A nanobody against a calcineurin-like phosphoesterase domain

The target is a calcineurin-like phosphoesterase domain-containing protein from Chloroflexota: MRHLIISDIHANLVALETVLEQAKQYGYDDVWCLGDIVGYGPNPNECVELVREHAVYSLAGNHDWAALGRIDISDFNPDARYAVEWTRAQLTPESVEYLQSLPPRIDDVADVFTLAHGSPRHPVWEYIIYPATAAENFEHFDTPFCLVGHTHQPVIFRKDPDDDYVQALLPALQQPLPIASAAKQGVRLIINPGSVGQPRDGDARSSFVIYDDETGALTYYRLPYNIGETQSRMQAAGLPERLIMRLEFGW

The starting binder is a nanobody: QVQLVESGGGLVQPGGSLRLSCAASGFTFSDYEMNWYRQVPGQGLEWVTSIISPRHILYADSVKGRFTVSRDNPKSTVSLQMNSLKPEDTGVYYCMAESLRIFIIIHWGQGTQVTVSS

Predicted starting complex, target first:
């Protein structure tokens, strides 16, 4: 089976619909969602419904918890705080029920993955940005691989057996990585697919991965979407102008 | 100790100009997005502009074409040149630094008053 792995959708329905439709050209059989389905964007309920319909695994992220009122948002920047409060006002009872059902972490997915939004150590909050933070997290999951989101930046952190050094790798697009073969040699990975709805690596295209469990290969993809349509919807909803304008730059 | 200090505010007539400056210390300046917000009397906090680099600058529609933001990473300063000022631009202008890596790390200045009045 081929698994489409997405994260950090952030209520960007245009981006989510584009990925679900256009990733068919690469082939996938099901969807895994690493959380932050809502927050920032203009279509929270529609994104919740699509994830509920398509994802066989789904996590809660910090913005999903924020939208449920489960975490203190006083430290969010003014734009993020406004967007969370707006999202809370928009959520239907059905969306709330689905988001409430989501775990912060799932172990032993396809026998080789642990899923967490931020990190296996702190599933909702921790950012794995640096090799040192990744190194500390390898002790907090038992599978060869951990999938994380939260940073909105595609990256692989690699730990070789008997080596304390953790390497950060910038994935080549559309080149299959033989991760199952590497795992048989004792390699462990923390893998971030980047963001569907709010890329923050300087590339505005939606980021995602596909894992093929027959070949054991993981492949990174980027797809353009109609950013202007998302921006128009955010403007019509009265969402903060900073959040609208940053989309076209991948900030 | 993290510090952001705004300066350059004052009273100016409509159509006039002011240059605001924000001096930063206590953090690695180049790792941060620098922002200007303003508190308009009787309204909430309003985003004005963001800068990461000379090639990555955003302006609110209300100020585009009139305001110019720049940053000097060696001097750890961000500047806001405000031209063609309107009474609507009156407010307290705040400098804000947000980590490019950890989105909840933000620092605020204390603000500088800008008053546009005839």
């Amino acid at each position: 089976m081929r698994h489409l792995i997405i994260s950090d959708i952030h209520a960007n329905l245009v981006a989510l619909e584009t990925v679900l439709e256009q990733a068919k050209q690469y082939g996938y059989d099901d969807v895994w969602c690493l959380g932050d389905i809502v927050g920032y964007g203009p279509n929270p309920n529609e994104c919740v419904e699509l994830v509920r319909e398509h994802a066989v695994y789904s996590l809660a992220g910090n913005h999903d918890w924020a939208a449920l009122g489960r975490i203190d948002i006083s430290d969010f920047n003014p734009d993020a705080r406004y967007a969370v409060e707006w999202t809370r006002a928009q959520l239907t009872p059905e969306s709330v029920e689905y988001l409430q059902s989501l775990p912060p972490r799932i172990d032993d997915v396809a026998d080789v993955f642990t899923l967490a939004h931020g990190s296996p150590r702190h599933p909702v909050w921790e950012y794995i940005i640096y090799p040192a933070t990744a190194a500390e997290n390898f002790e907090h999951f038992d599978t060869p691989f951990c999938l994380v989101g939260h940073t909105h930046q595609p990256v692989i952190f690699r730990k070789d057996p008997d080596d304390d050094y953790v390497q950060a790798l910038l994935p080549a697009l559309q080149q299959p990585l033989p991760i199952a073969s590497a795992a048989k040699q004792g390699v462990r990975l923390i893998i971030n697919p980047g963001s569907v709805g709010q890329p923050r690596d300087g590339d505005a295209r939606s980021s995602f991965v596909i894992y093929d469990d027959e070949t054991g290969a993981l492949t990174y993809y980027r797809l353009p979407y109609n950013i202007g349509e998302t921006q128009s919807r955010m403007q019509a909803a009265g969402l903060p102008e900073r959040l609208i304008m940053r989309l076209e730059f991948g900030w | 100790q993290v510090q952001l200090v705004e300066s350059g505010g004052g009273l100016v007539q409509p159509g006039g100009s002011l240059r605001l400056s924000c001096a930063a210390s206590g953090f690695t300046f180049s790792d941060y997005e620098m922002n200007w917000y303003r508190q308009v009397p009787g309204q909430g906090l309003e985003w004005v502009t963001s800068i990461i680099s000379p090639r990555h600058i955003l302006y609110a529609d209300s100020v585009k074409g009139r305001f110019t933001v720049s940053r000097d990473n060696p001097k750890s300063t961000v500047s806001l040149q405000m031209n063609s000022l309107k009474p609507e631009d009156t407010g307290v202008y705040y400098c804000m630094a947000e980590s490019l890596r950890i989105f909840i790390i933000i620092h605020w200045g204390q603000g500088t008053q800008v008053t546009v009045s005839s």

On the target, the site includes a helical stretch from Glu241 to Phe249, the nearby Trp251, a segment around Asn77 and Pro78, and loops bearing Tyr127, Ile129, His152 and Arg200. The binder initially surrounds target Arg242 with Glu33, Asn35, Tyr37, Trp47 and Glu98. Its CDR2 lies against Trp251, and its CDR3 reaches the Tyr127 loop. Numbering is sequential along each chain, not by an antibody scheme. Nothing here is measured; every structure and effect is a prediction.

1. With E33N/I102M, the binder is predicted to underperform the starting design. Its Glu33 forms a salt bridge with target Arg242, whereas Asn33 finds no lasting partner. Met102 keeps Ile102's contact with target Ile129 but loses Tyr127. The missing charge is a likely cause, though the swaps are not separated.

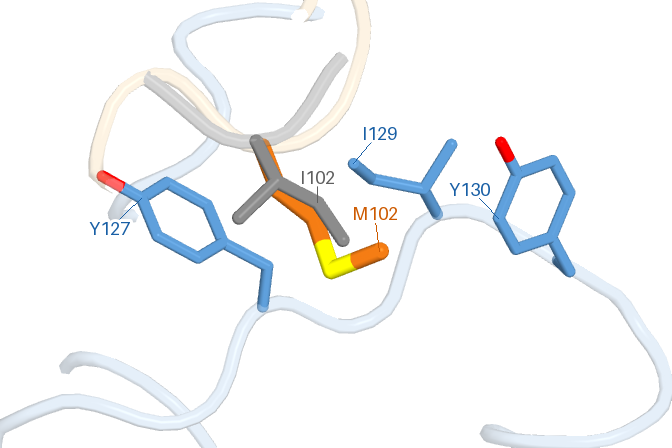
I102M beside target Tyr127, Ile129 and Tyr130, with the old side chain gray, the new one orange and target residues blue. Dashes in these pictures mark polar contacts in a single prediction; only those that persist from model to model count as bonds in the text.

2. I104R is predicted to weaken binding. The binder's Ile104 only grazes target Asp75 and Tyr127, and arginine does no more than add a brush with Trp125. The new charge thus gains no salt bridge, while neighbouring Phe103 loses contact with target His152.

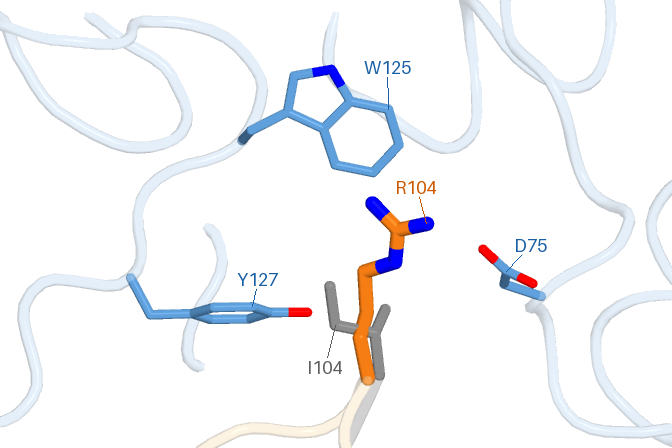
I104R with target Asp75, Trp125 and Tyr127.

3. After R101F, the modelled binder holds the target more tightly, and this variant becomes the working design. Arg101 in CDR3 lies against target Ile129 and Tyr130; phenylalanine keeps only Ile129. No contact is added, so the gain may come from setting a hydrophobic ring, in place of an unpaired charge, against a nonpolar side chain.

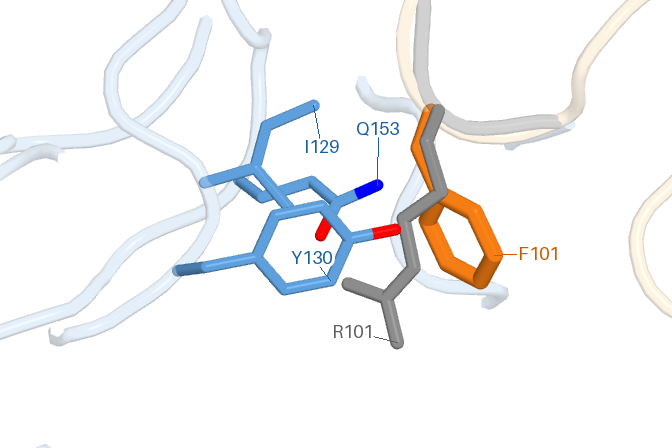
R101F with target Ile129, Tyr130 and Gln153.

4. The binder with E33L is expected to bind far less avidly than the working design. Glu33, in CDR1, now pairs with both Arg242 and Arg246 of the target, and leucine trades those salt bridges for contact with Trp251. This single swap suggests that hydrophobic packing cannot replace a carboxylate beside these arginines.

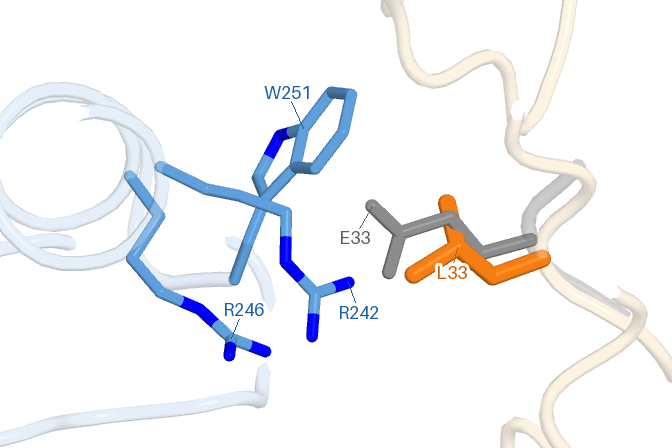
E33L with target Arg242, Arg246 and Trp251.

5. I52P/L100P lowers predicted affinity. Binder position 52 still meets target Trp251, but position 100 loses its faint touch on Gln153, and Phe103 comes away from Thr151. Proline restricts the backbone and removes its amide hydrogen, so either swap could disturb its loop.

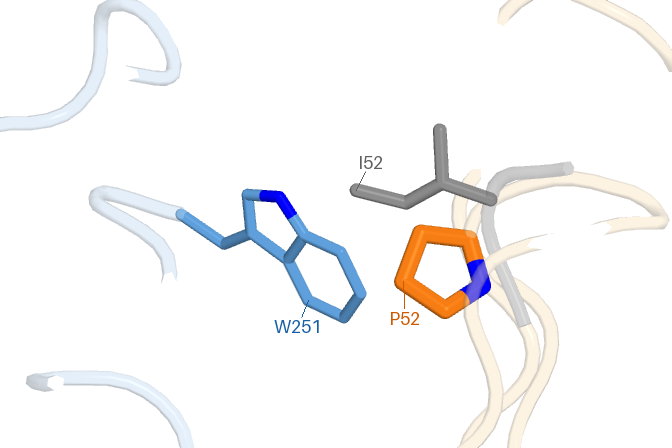
I52P with target Trp251.

6. The L58I variant is computed to perform like the working design and is not kept. Leu58 in CDR2 rests against target Met245, Arg246, Phe249 and Trp251, and isoleucine retains all but Arg246. This largely hydrophobic patch appears to accept either shape.

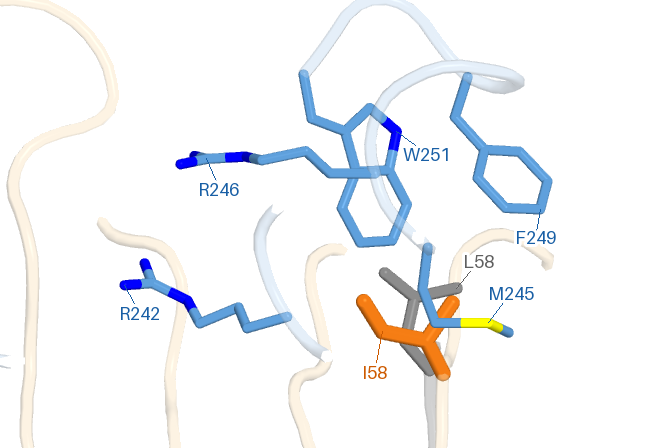
L58I with target Arg242, Met245, Arg246, Phe249 and Trp251.

7. E33Y/E98H is predicted to weaken binding greatly. Besides Glu33's salt bridges, it removes those from binder Glu98 to target Arg200 and Arg242, along with the side chain that hydrogen-bonds to Asn77. The variant cannot be placed reliably on the target, so its contacts are unknown. Bulky rings probably make poor substitutes for acids among these positive charges.

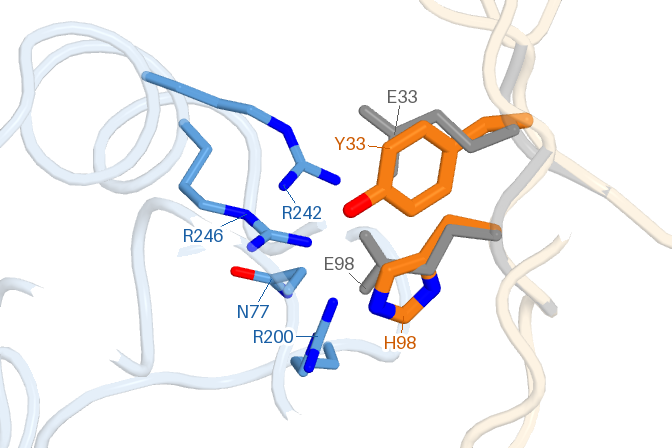
E33Y/E98H laid onto the earlier design's pose, with target Asn77, Arg200, Arg242 and Arg246.

8. After S50Y, the binder's predicted hold is far looser. Ser50 in CDR2 sits at the limit of contact with target Arg242 and Trp251. Tyrosine presses against both, and binder Tyr37 loses its hydrogen bond to Arg242. The ring probably crowds the polar network around that arginine, despite adding contact.

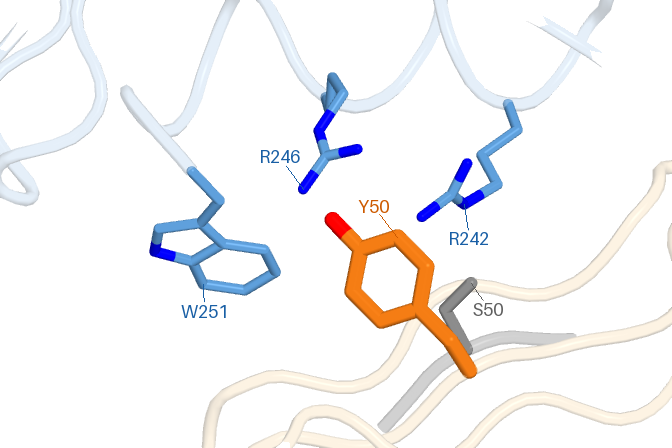
S50Y with target Arg242, Arg246 and Trp251.

9. The Y59S variant is expected to bind about as avidly as the working design, which stays unchanged. The binder's Tyr59 only skims target Glu241 and Met245, and serine still skims Met245. The ring seems to contribute little.

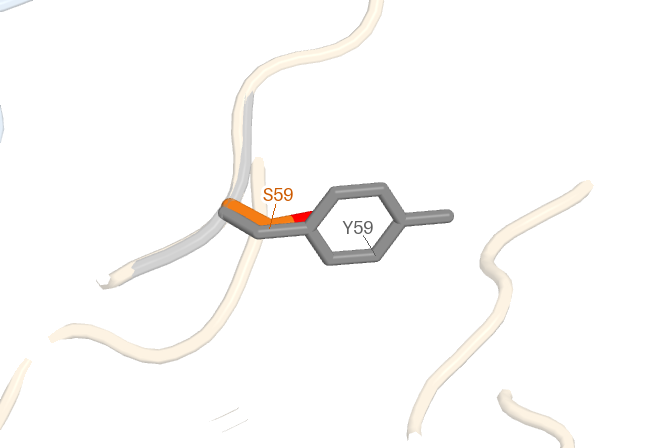
Y59S, with no target residue close enough to be drawn.

10. N35Y/E98Y sharply lowers predicted affinity. The binder gives up Asn35's hydrogen bond to target Arg242 and Glu98's links to Asn77, Arg200 and Arg242, and no dependable binding geometry emerges. As in variant 7, large rings replace the polar partners of Arg242; lost charge and crowding could both matter.

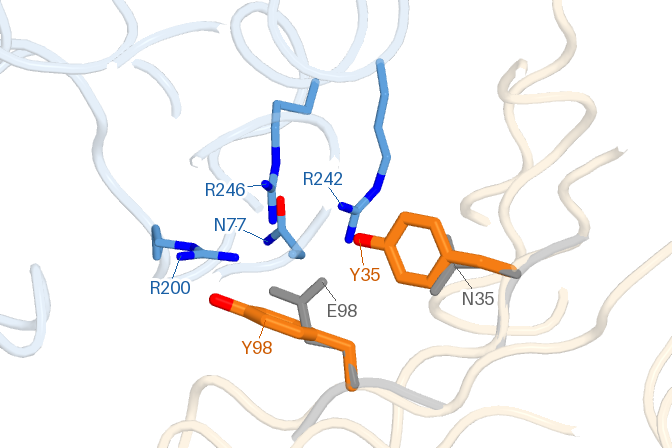
N35Y/E98Y laid onto the earlier design's pose, with target Asn77, Arg200, Arg242 and Arg246.

11. With I52A, the binder underperforms the working design in the prediction. Alanine still touches target Trp251, and binder Glu33 even gains a hydrogen bond to it. Isoleucine presumably covers the indole better than a methyl group can, which would also fit the result with proline in variant 5.

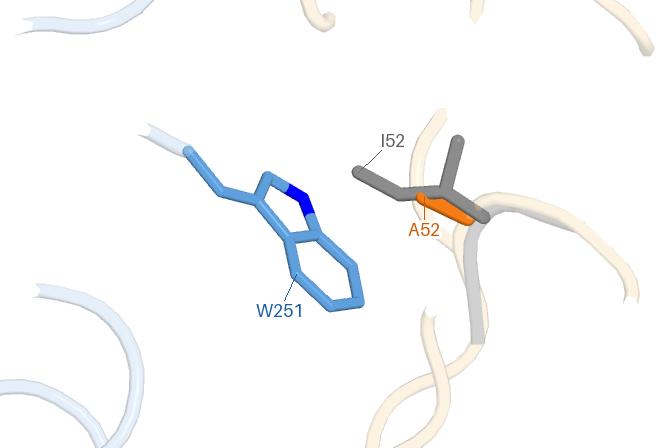
I52A with target Trp251.

12. H56N/I102E is predicted to leave binding about unchanged and is not adopted. On the binder, Asn56 takes over histidine's contact with target Trp251, and Glu102 takes over isoleucine's with Tyr127. Both positions seem to tolerate these polar side chains, unless opposite effects cancel.

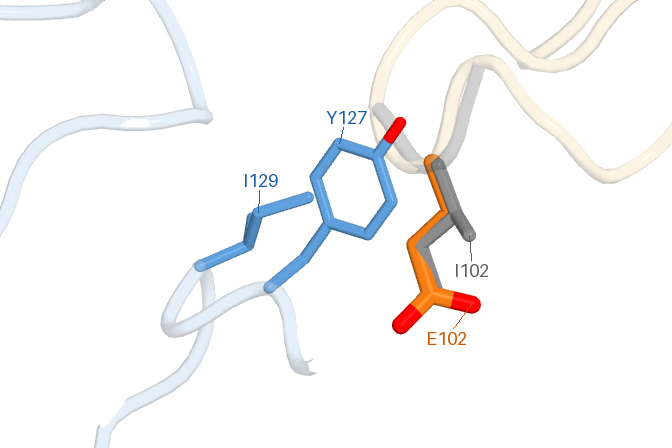
I102E with target Tyr127 and Ile129.

13. After H56F/I106S, the modelled hold is tighter, and both swaps enter the working design. Binder Phe56 meets target Phe249 as well as Trp251, a natural setting for an aromatic ring, while Ser106 has only a trace of isoleucine's contact with Asn77. CDR3 also resettles: Leu100 reaches target Trp251, and the Phe103 backbone hydrogen-bonds to Asn77 as the residue leaves Tyr127. Either swap, or both, could supply the gain.

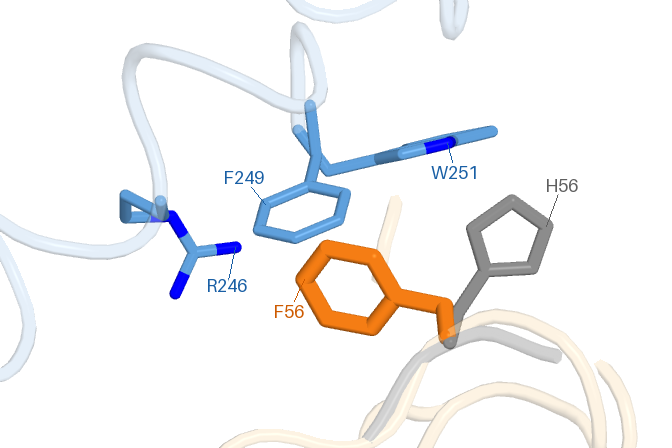
H56F with target Arg246, Phe249 and Trp251.

14. The binder with Y59E is expected to bind less avidly. Old and new side chains alike only brush target Met245, so the contacts do not explain the loss. Since serine is tolerated here, the added charge is a suspect, perhaps through repulsion from target Glu241.

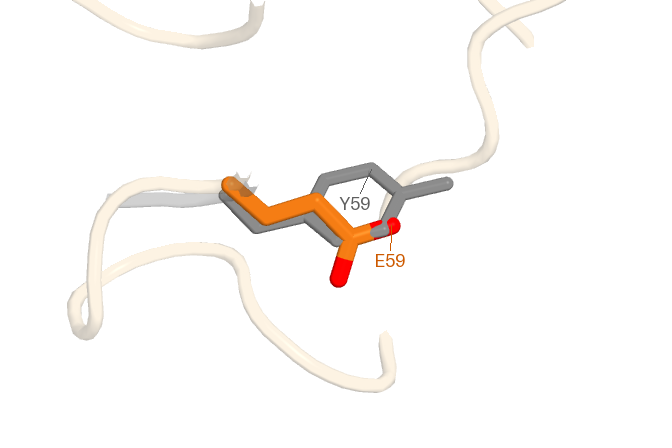
Y59E, with no target residue close enough to be drawn.

15. I104D raises predicted affinity and is carried forward. By now binder Ile104 lies against target Phe76 and shares a backbone hydrogen bond with Asn77. Aspartate keeps both, touches Ala80 and hydrogen-bonds to Tyr40 and His63, while binder Phe103 returns to Tyr127. A short hydrogen-bond acceptor seems to suit this pocket in a way that isoleucine does not, nor arginine in the earlier setting of variant 2.

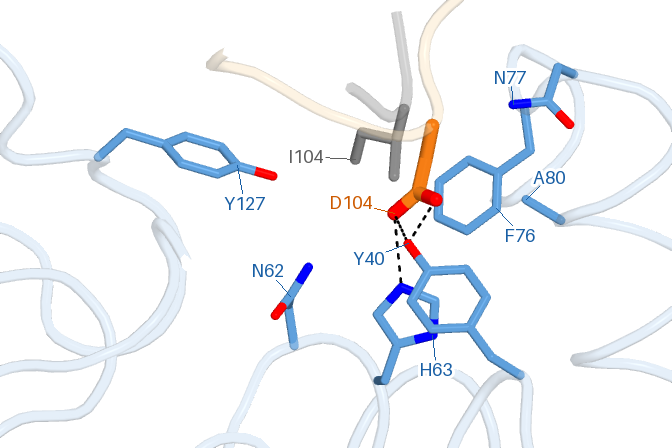
I104D with target Tyr40, His63, Phe76, Asn77 and Ala80.

16. The E33H/D104S variant is computed to fall far below the working design. Binder His33 rests against target Trp251, without the salt bridges to Arg242 and Arg246. Ser104 loses aspartate's whole network and only grazes target Asp75 and Tyr127. Both losses look costly, but their shares cannot be told apart.

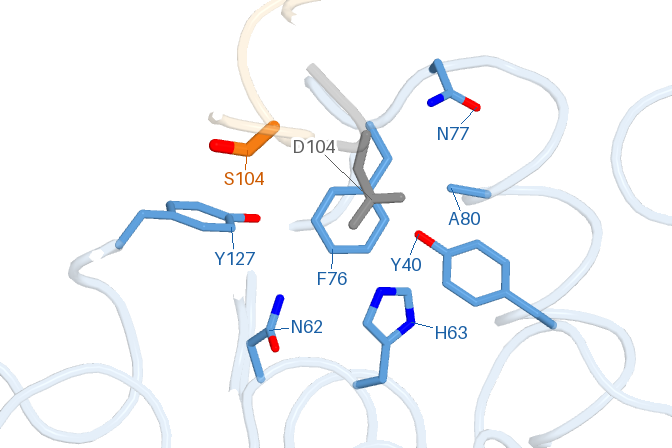
D104S with target Tyr40, His63, Phe76, Asn77 and Ala80.

17. F56N/S106V is predicted to weaken binding. Binder Asn56 keeps target Trp251 but loses Phe249, and Val106 contacts Asn77 as serine now does. Nearby, Asp104 loses its hydrogen bonds to target Tyr40 and His63. The cost could come from the missing ring, from a branched residue at 106 shifting CDR3, or from both.

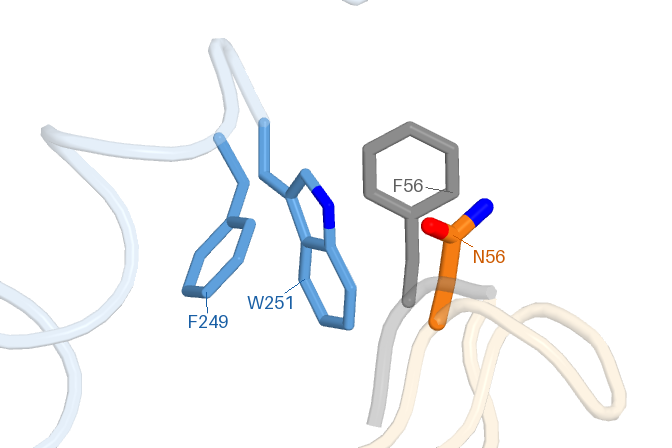
F56N with target Phe249 and Trp251.

The best design overall is variant 15, carrying H56F/R101F/I104D/I106S. It is predicted to bind far better than the start, with a confidently modelled interface: QVQLVESGGGLVQPGGSLRLSCAASGFTFSDYEMNWYRQVPGQGLEWVTSIISPRFILYADSVKGRFTVSRDNPKSTVSLQMNSLKPEDTGVYYCMAESLFIFDISHWGQGTQVTVSS

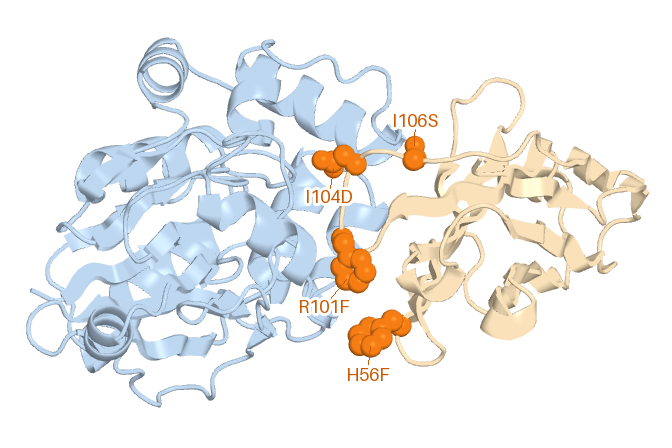
The final complex, with the target pale blue, the binder pale orange and side chains that differ from the start as orange spheres.

The predictions favor a binder that meets target Arg242 and Arg246 with acidic and polar groups. Binder Glu33 has the clearest support, while Asn35 and Glu98 are changed only in combination with other swaps. Another acid, Asp104, is favored for reaching target Tyr40 and His63 while its backbone pairs with Asn77.

Around these polar anchors, the models favor hydrophobic cover. Binder Ile52 and leucine or isoleucine at 58 suit the target's Met245, Phe249 and Trp251 patch, and Phe101 suits Ile129. Phe56 and Ser106 are supported as a pair. The binder's Tyr37, Trp47, Phe103 and Trp108 also line the interface but are never varied.

The predictions argue against removing the binder's acids at 33, 98 and 104, or putting large rings around target Arg242, including at binder position 50. They also disfavor alanine at 52, the proline pair at 52 and 100, glutamate at 59 and arginine at 104.